Client: The target is an ECF-subfamily RNA polymerase sigma-70 factor from Lentzea.

Target sequence: MEEFSVVYRECYPRVLAYAASHAGSRLAEDITSETFTIAWRKSGQMPSNALPWLLGIARNLVRAAHRQTTTYELTDFPADDDFAVIELRAALSSLSEADQEVLTLIAWHGLAAAEAAQVLGCTTATFFVRLHRARRRLQAALWTPKFDSARESWKTS

Starting minibinder: MSRPYEILKFWVENFRKLQKKVESGEASEDVKELVKILAKMTNAAEKLIENGSDEDVERFLRKYR

The predicted pose of the binder on its target:
């Protein structure tokens, strides 16, 4: 088992990226700090592959933060001129938190399917079913995004 | 590199590793399709790492729902 200081240094940016992705940049540092505080207290339970275990702790903290404030208002961010990117962000935001998490754990957090399943508290087989469902829902959402009105307004209005 | 840039760089790096697995045939059909869907967003993130202000990077990282 790796010493805690090595795990802290190697995993800190990964936990921070997860927290920022799922609770926003404002809470990300606090959630990350608390994750490692909890992990330190429970370091006798740390598995050899610590990252999914750490992300499981962070996930619990993110969910607690969401129970207090479930969402900020969804807004389009006008700083992005590429309409395809705007449409994709809207489609992704339209998915449930669970579906967004399934997709982002694989795409952006560098987890293998088994690791992502561990973070989510489900089996690897269940994770693949959820991934299939979430991916299909993302594709479906791209055909009727919220941003159709914004893009079409310059064409028709 | 600021903290928001570190986060965004991490996302892009992981996506590019996944993209390489798809290109080598080491990924399921769902992962292959996911990579196609997210490629443009990841390309935008990469441009922000190179050219974006801290405020633009923070805005990009803001949770979407």

Consultant: All structures and binding effects here are predictions, so experiments could show something different.

Client: Does F10M+N14S+L61K tend to improve or spoil binding?

Consultant: It is predicted to spoil it badly. The binder's Ser14 keeps Asn14's hydrogen bond to the target's Trp108 backbone but no longer reaches target Gly110. Binder Met10 settles against target Pro13 and Arg14, position 61 stays off the interface, and the binder shifts. No single mutation can be blamed, and the start remains the working design.

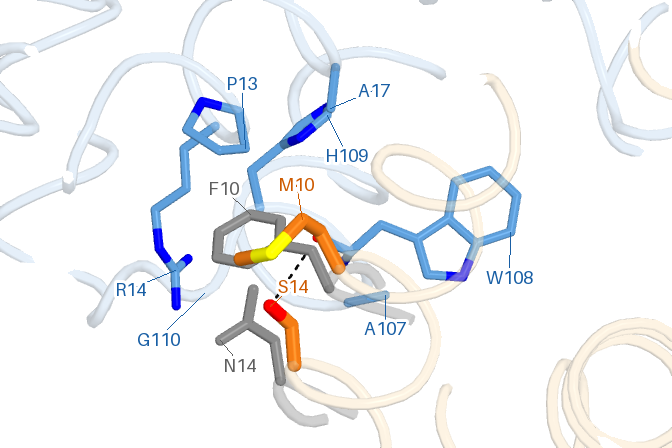
N14S and F10M, with old side chains gray, new ones orange, and target residues including Pro13, Arg14, Trp108 and Gly110 blue. Here and below, any dashes link polar atoms that lie close in one sampled model; the text counts only contacts that most of the models share.

Client: What would you expect L38E+A44I+D56E to do to binding strength?

Consultant: Probably weaken it greatly, and the binder can no longer be placed reliably. Its Leu38 normally rests against target Leu88, and its Ala44 against target Val85. Burying a charged glutamate beside that leucine is a plausible cause.

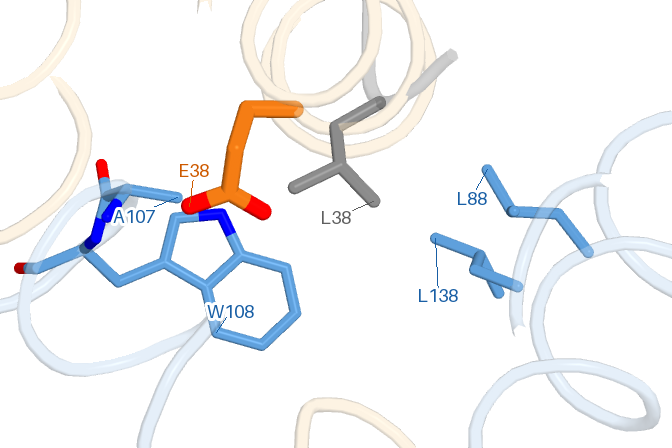
L38E laid onto the earlier pose, near target Leu88, Ala107, Trp108 and Leu138.

Client: How does F10R+D56H+Y64H compare with the working design?

Consultant: Its predicted affinity falls short. Binder His56 gains a hydrogen bond to target Asp80, but the binder moves and its Phe60 loses a backbone hydrogen bond to target Arg89. Its Arg10 and His64, like their predecessors, only graze the target.

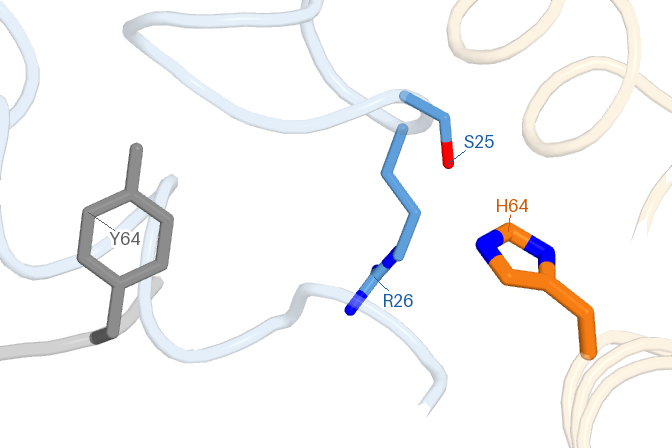
Y64H near target Ser25 and Arg26, with the old binder laid onto the new pose.

Client: What does I7A+M41F+R59A do to affinity?

Consultant: It lowers the predicted affinity. Binder Ile7 covers target Leu16, Ala17 and Ala20, whereas alanine reaches only Ala17. Binder Phe41 keeps methionine's partners, and Ala59 gives up a faint contact with target Arg89, so the reduced hydrophobic cover at position 7 is a reasonable suspect.

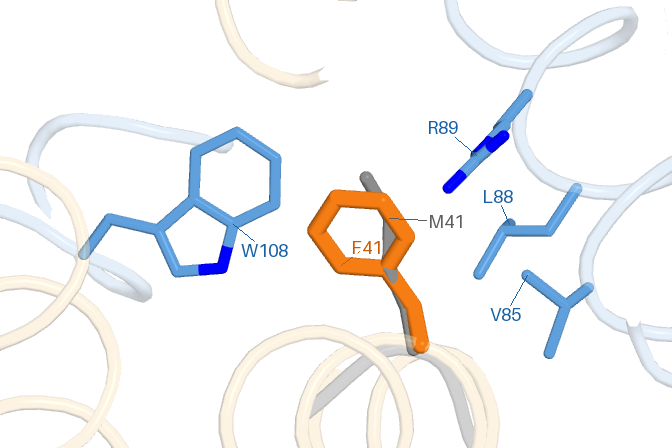
M41F among target Val85, Leu88, Arg89 and Trp108.

Client: Would the binder bind better or worse after F10Y+W11Y+Y64H?

Consultant: Neither, it is expected to be similar. Binder Tyr11 stays against target Trp108 and hydrogen-bonds to target Ser21, while Tyr10 on the binder bonds to the target's His109 backbone. Binder His64 makes no lasting contact and the Phe60 backbone bond goes, perhaps offsetting those gains. The mutations are not kept.

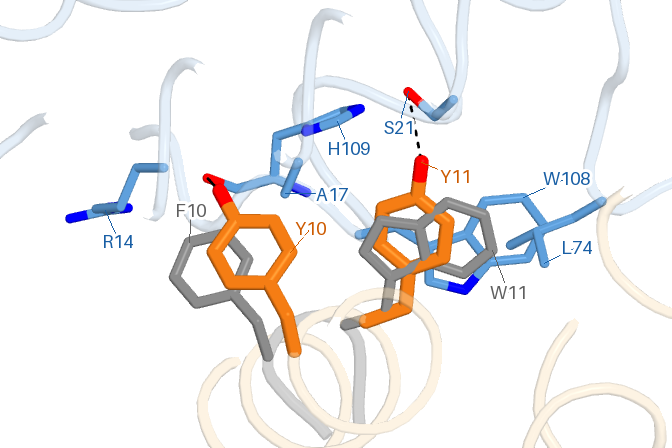
W11Y and F10Y with target Arg14, Ser21, Trp108 and His109.

Client: Does N14Q+D30Q+E33R do anything to binding at all?

Consultant: Yes, it sharply weakens modelled binding, leaving no dependable pose. Binder Asp30 normally forms a salt bridge with target Arg135, and binder Glu33 lies against the same arginine. Removing both acids and adding a positive charge probably suits that site poorly. Lengthening binder Asn14 could also disturb its bond to the target's Trp108 backbone.

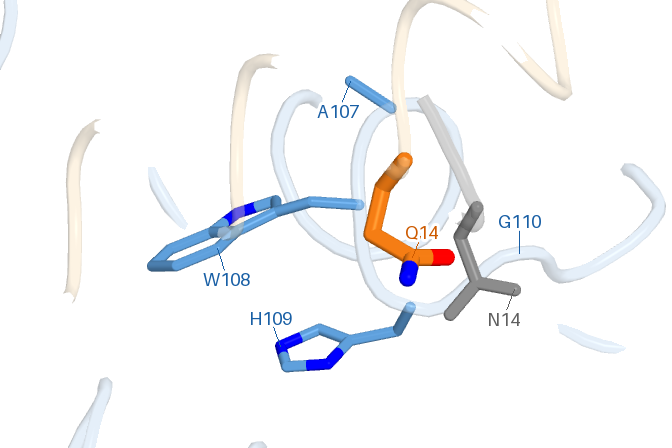
N14Q beside target Ala107, Trp108, His109 and Gly110.

Client: Does W11F+V31I+L34R tend to help binding or harm it?

Consultant: The prediction is severe harm, with the binder's placement uncertain. Its Leu34 normally meets target Leu103, a hydrophobic partner unlikely to welcome arginine. Binder Val31 is only a marginal contact, but shrinking its Trp11 against target Ser21 and Trp108 may contribute.

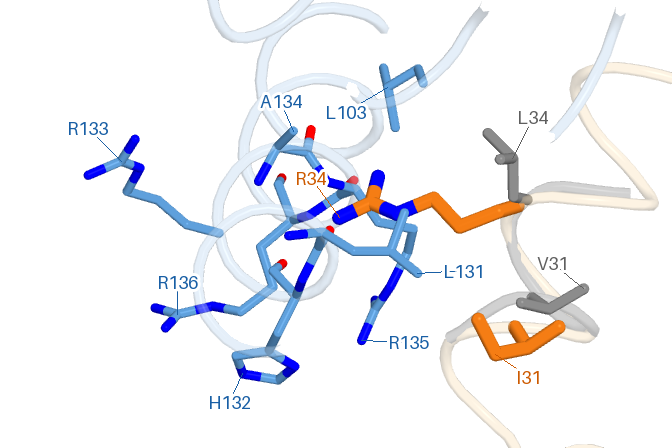
L34R and V31I laid onto the earlier pose, near target Leu103, Leu131 and Arg135.

Client: What would you expect from I37A+L38V+S53D?

Consultant: Much weaker predicted binding. Binder Ile37 fits against target Arg135, Leu138 and Gln139, while alanine only skims the surface. Binder Val38 trades target Leu88 for Trp108, position 53 stays clear, and the pose changes. The two smaller side chains probably underfill this hydrophobic patch.

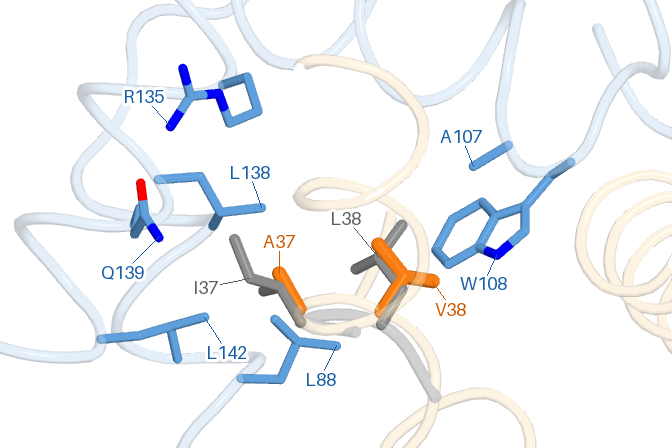
I37A and L38V with target Leu88, Trp108, Leu138 and Leu142.

Client: How does R3L+I37L+M41L measure up to the working design?

Consultant: It outperforms it in predicted affinity and becomes the new working design. Binder Leu37 keeps isoleucine's partners and adds target Leu142, suggesting a better-fitting shape. Binder Leu41 retains methionine's contacts, and Leu3 stays on target Leu16 while giving up arginine's salt bridge to target Glu29. The binder's Trp11 also gains a hydrogen bond to target Ser21. Credit belongs to the set.

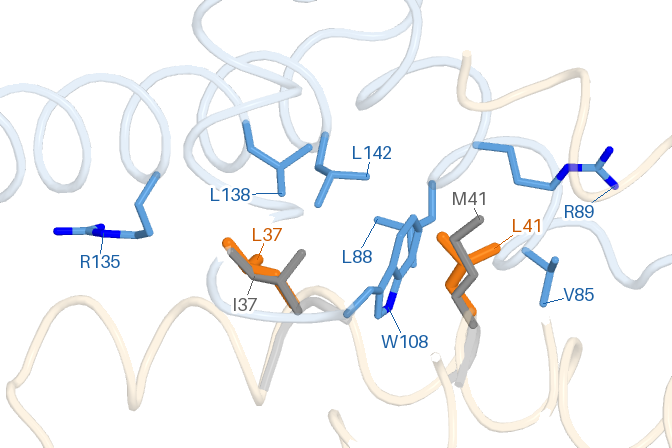
I37L and M41L against target Leu88, Trp108, Leu138 and Leu142.

Client: What does F10Q+T42I+R59I do to affinity?

Consultant: It raises the computed affinity, so these mutations join the working design. Binder Ile42 sits against target Trp108, which threonine hardly reaches, and a nonpolar side chain plausibly suits that ring. Binder Gln10 has a looser hold on target Arg14 and Ala17, and Ile59 has no stable partner. Elsewhere, the binder's Tyr64 gains hydrogen bonds to target Val85 and Trp108, and its Arg65 meets target Ser21, so some benefit may be indirect.

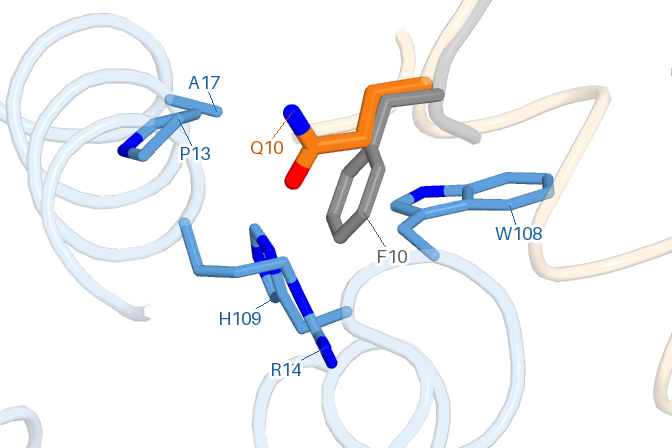
F10Q near target Pro13, Arg14, Ala17 and Trp108.

Client: Would binding be better or worse after P4E+L61V+K63E?

Consultant: Neither, by prediction, so the working design stands. Binder Glu4 gains a hydrogen bond to target Ser25, while Glu63 loses lysine's salt bridge to target Asp80 but stays against target Arg89. Binder position 61 still has no partner. The gain and loss may cancel.

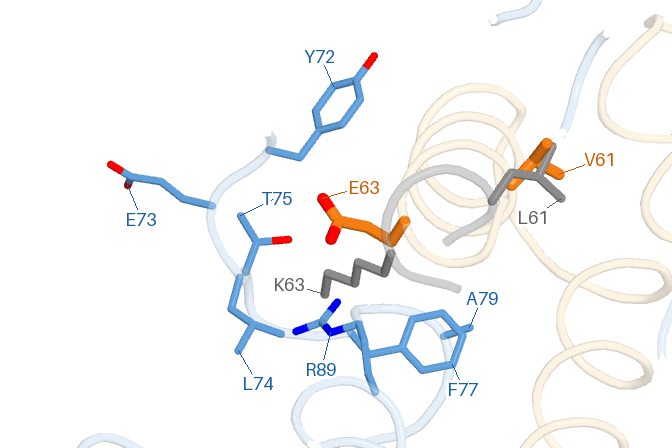
K63E and L61V with target Tyr72, Leu74, Phe77 and Arg89.

Client: Does L3V+L41F+A44E affect binding at all?

Consultant: Yes, it is predicted to weaken it. Binder Glu44 lands near target Asp81, where like charges may repel, and Val3 loses most of leucine's contact with target Leu16, Ala20 and Ser25. Binder Phe41 still meets target Leu88 and Trp108, though this round cannot clear it.

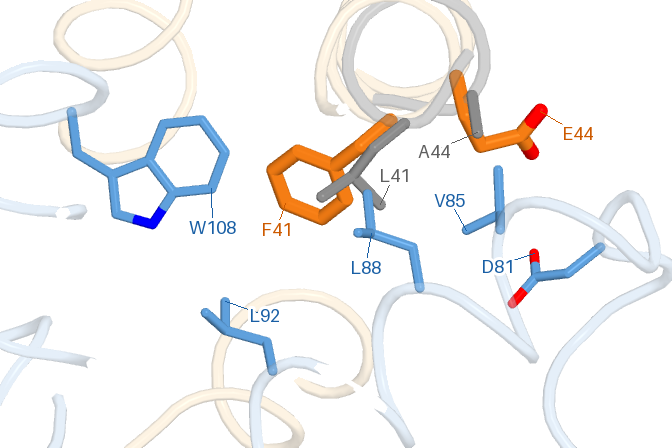
L41F and A44E near target Asp81, Val85, Leu88 and Trp108.

Client: Does L37I+E55D+R65E tend to improve or spoil binding?

Consultant: It tends to spoil it in the predictions. Returning binder position 37 to isoleucine loses target Leu142, which supports the idea that leucine's branching fits better. However, binder Glu65 also leaves target Ser21, and the binder's Tyr64 loses its hydrogen bonds. Position 55 stays away from the target.

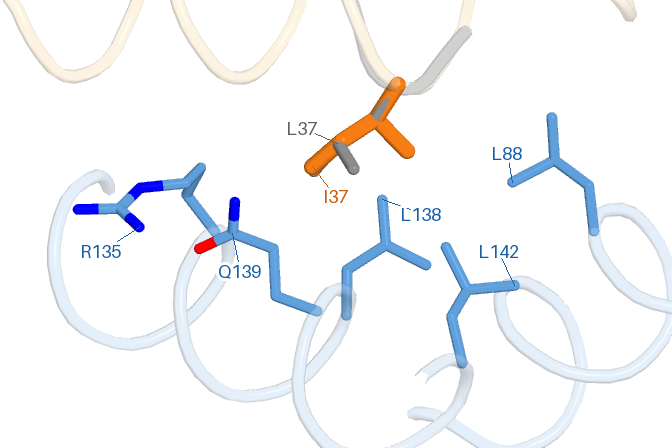
L37I beside target Leu138, Gln139 and Leu142.

Client: What should Q10Y+L18Y+R65Y do to binding strength, if anything?

Consultant: The expectation is a large drop. Each tyrosine finds a partner: position 10 meets target Arg14, 18 keeps target Ile106, and 65 lies on target Ser21 and His22. Binder Tyr64 again loses its hydrogen bonds, but the contacts do not explain the size of the fall.

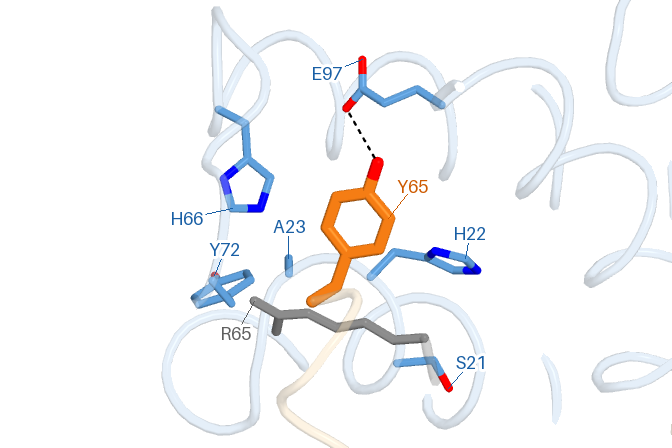
R65Y near target Ser21 and His22, with the old binder laid onto the new pose.

Client: How does Q10R+F15L+L41W compare with the working design?

Consultant: It matches it closely in predicted affinity and is not adopted. Binder Trp41 lies on target Val85 and Leu88, so bulk can be accommodated there, and binder Leu15 keeps target Ala107. The binder's Arg10 approaches the like-charged target Arg14, while its Lys63 gains a salt bridge to target Asp81, perhaps compensating.

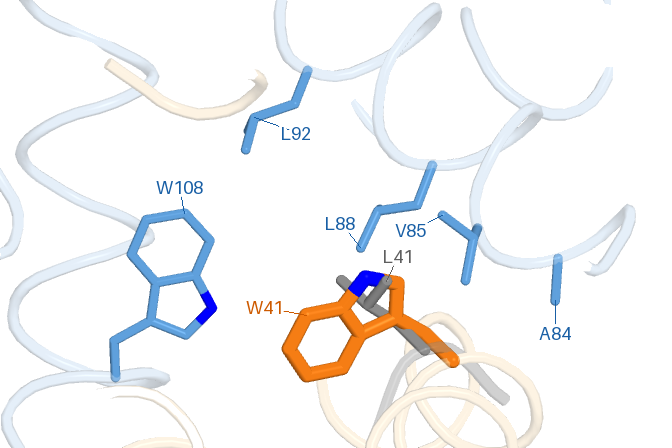
L41W among target Val85, Leu88, Leu92 and Trp108.

Client: What does W11M+F15I+E55V do to affinity?

Consultant: It lowers the modelled affinity. Binder Met11 still touches target Trp108 but lacks tryptophan's ring NH and loses the hydrogen bond to target Ser21. Binder Ile15 keeps target Ala107 and adds Trp108, while binder Ile42 loses that ring. Either loss could matter, and position 55 remains uninvolved.

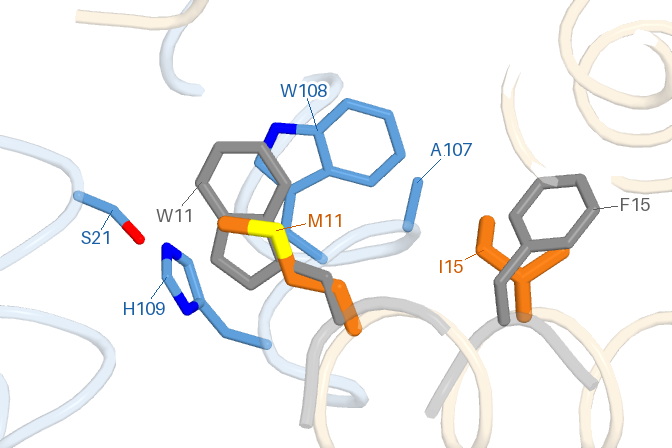
W11M and F15I with target Ser21, Ala107 and Trp108.

Client: Would the binder do better or worse with W11I+K20E+L38M?

Consultant: Worse, according to the prediction. Binder Ile11 cannot hydrogen-bond to target Ser21, and Met38 moves from target Leu88 to Ala107 and Trp108. The binder's Leu41 and Ile42 both lose that tryptophan, possibly crowded out. Its position 20 is outside the interface.

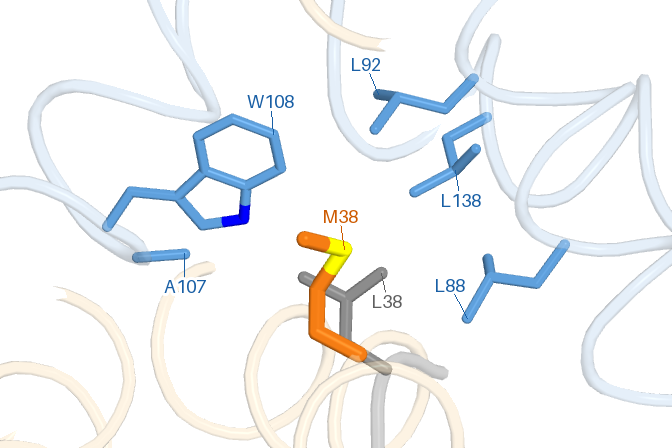
L38M near target Leu88, Ala107 and Trp108.

Client: Does W11I+K63E+Y64H do anything to binding?

Consultant: Yes, it weakens predicted binding. Binder Ile11 again lacks the bond to target Ser21, and His64 loses tyrosine's bond to the target's Val85 backbone and its contact with target Leu92. Binder Glu63 swaps a salt bridge with target Asp80 for one with Arg89. Since K63E also appears in a neutral round, the other two mutations are likelier causes.

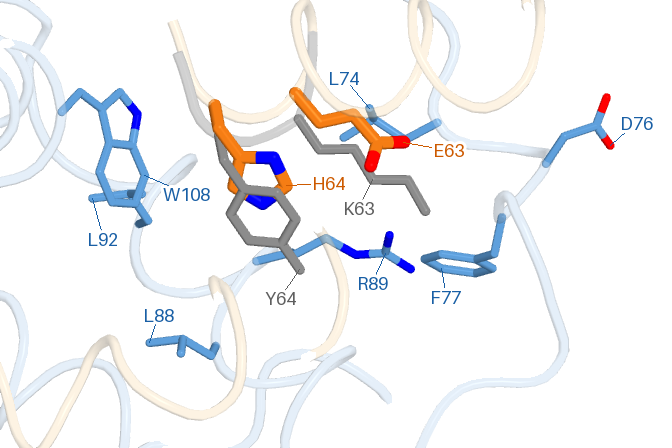
Y64H and K63E with target Leu74, Arg89, Leu92 and Trp108.

Client: Which design comes out best overall?

Consultant: The one carrying R3L+I37L+M41L and F10Q+T42I+R59I. It is predicted to bind better than the start, with a confidently modelled interface.

Final sequence: MSLPYEILKQWVENFRKLQKKVESGEASEDVKELVKLLAKLINAAEKLIENGSDEDVEIFLRKYR

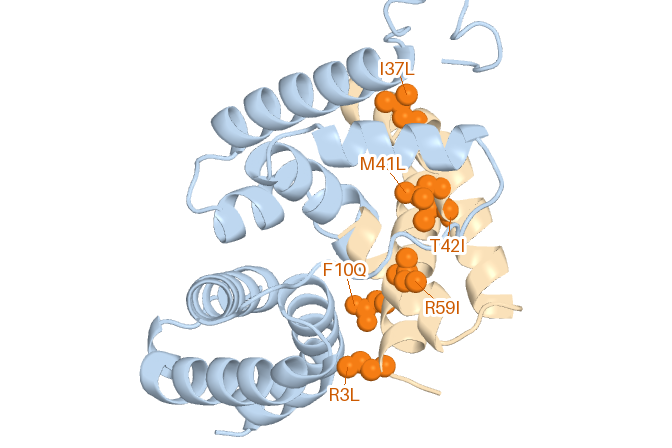
The final complex, with the target pale blue, the binder pale orange and side chains that differ from the start as orange spheres.

Client: What does this target want from a binder?

Consultant: The predictions favor a well-filled hydrophobic face on the binder's second helix: Leu34 on target Leu103, Leu37 reaching target Leu138 and Leu142, and Leu38, Leu41 and Ile42 around target Leu88 and Trp108. Beside that face, they favor acidic Asp30 and Glu33 opposite target Arg135.

On the first helix, they favor sizeable aliphatic residues at 3 and 7 over target Leu16, Ala17 and Ala20, and nonpolar ones at 15 and 18 against target Ala107 and Ile106. Binder position 11 does best as an aromatic that can hydrogen-bond to target Ser21, meaning tryptophan or apparently tyrosine. The binder's Asn14 and Tyr64 add hydrogen bonds to the target's backbone.

Because the mutations come in groups, each preference is an inference. The predictions argue against charges at binder positions 34 and 38, an acid at 44, removing the acids at 30 and 33, smaller side chains at 3, 7, 37 and 38, and a non-aromatic residue at 11.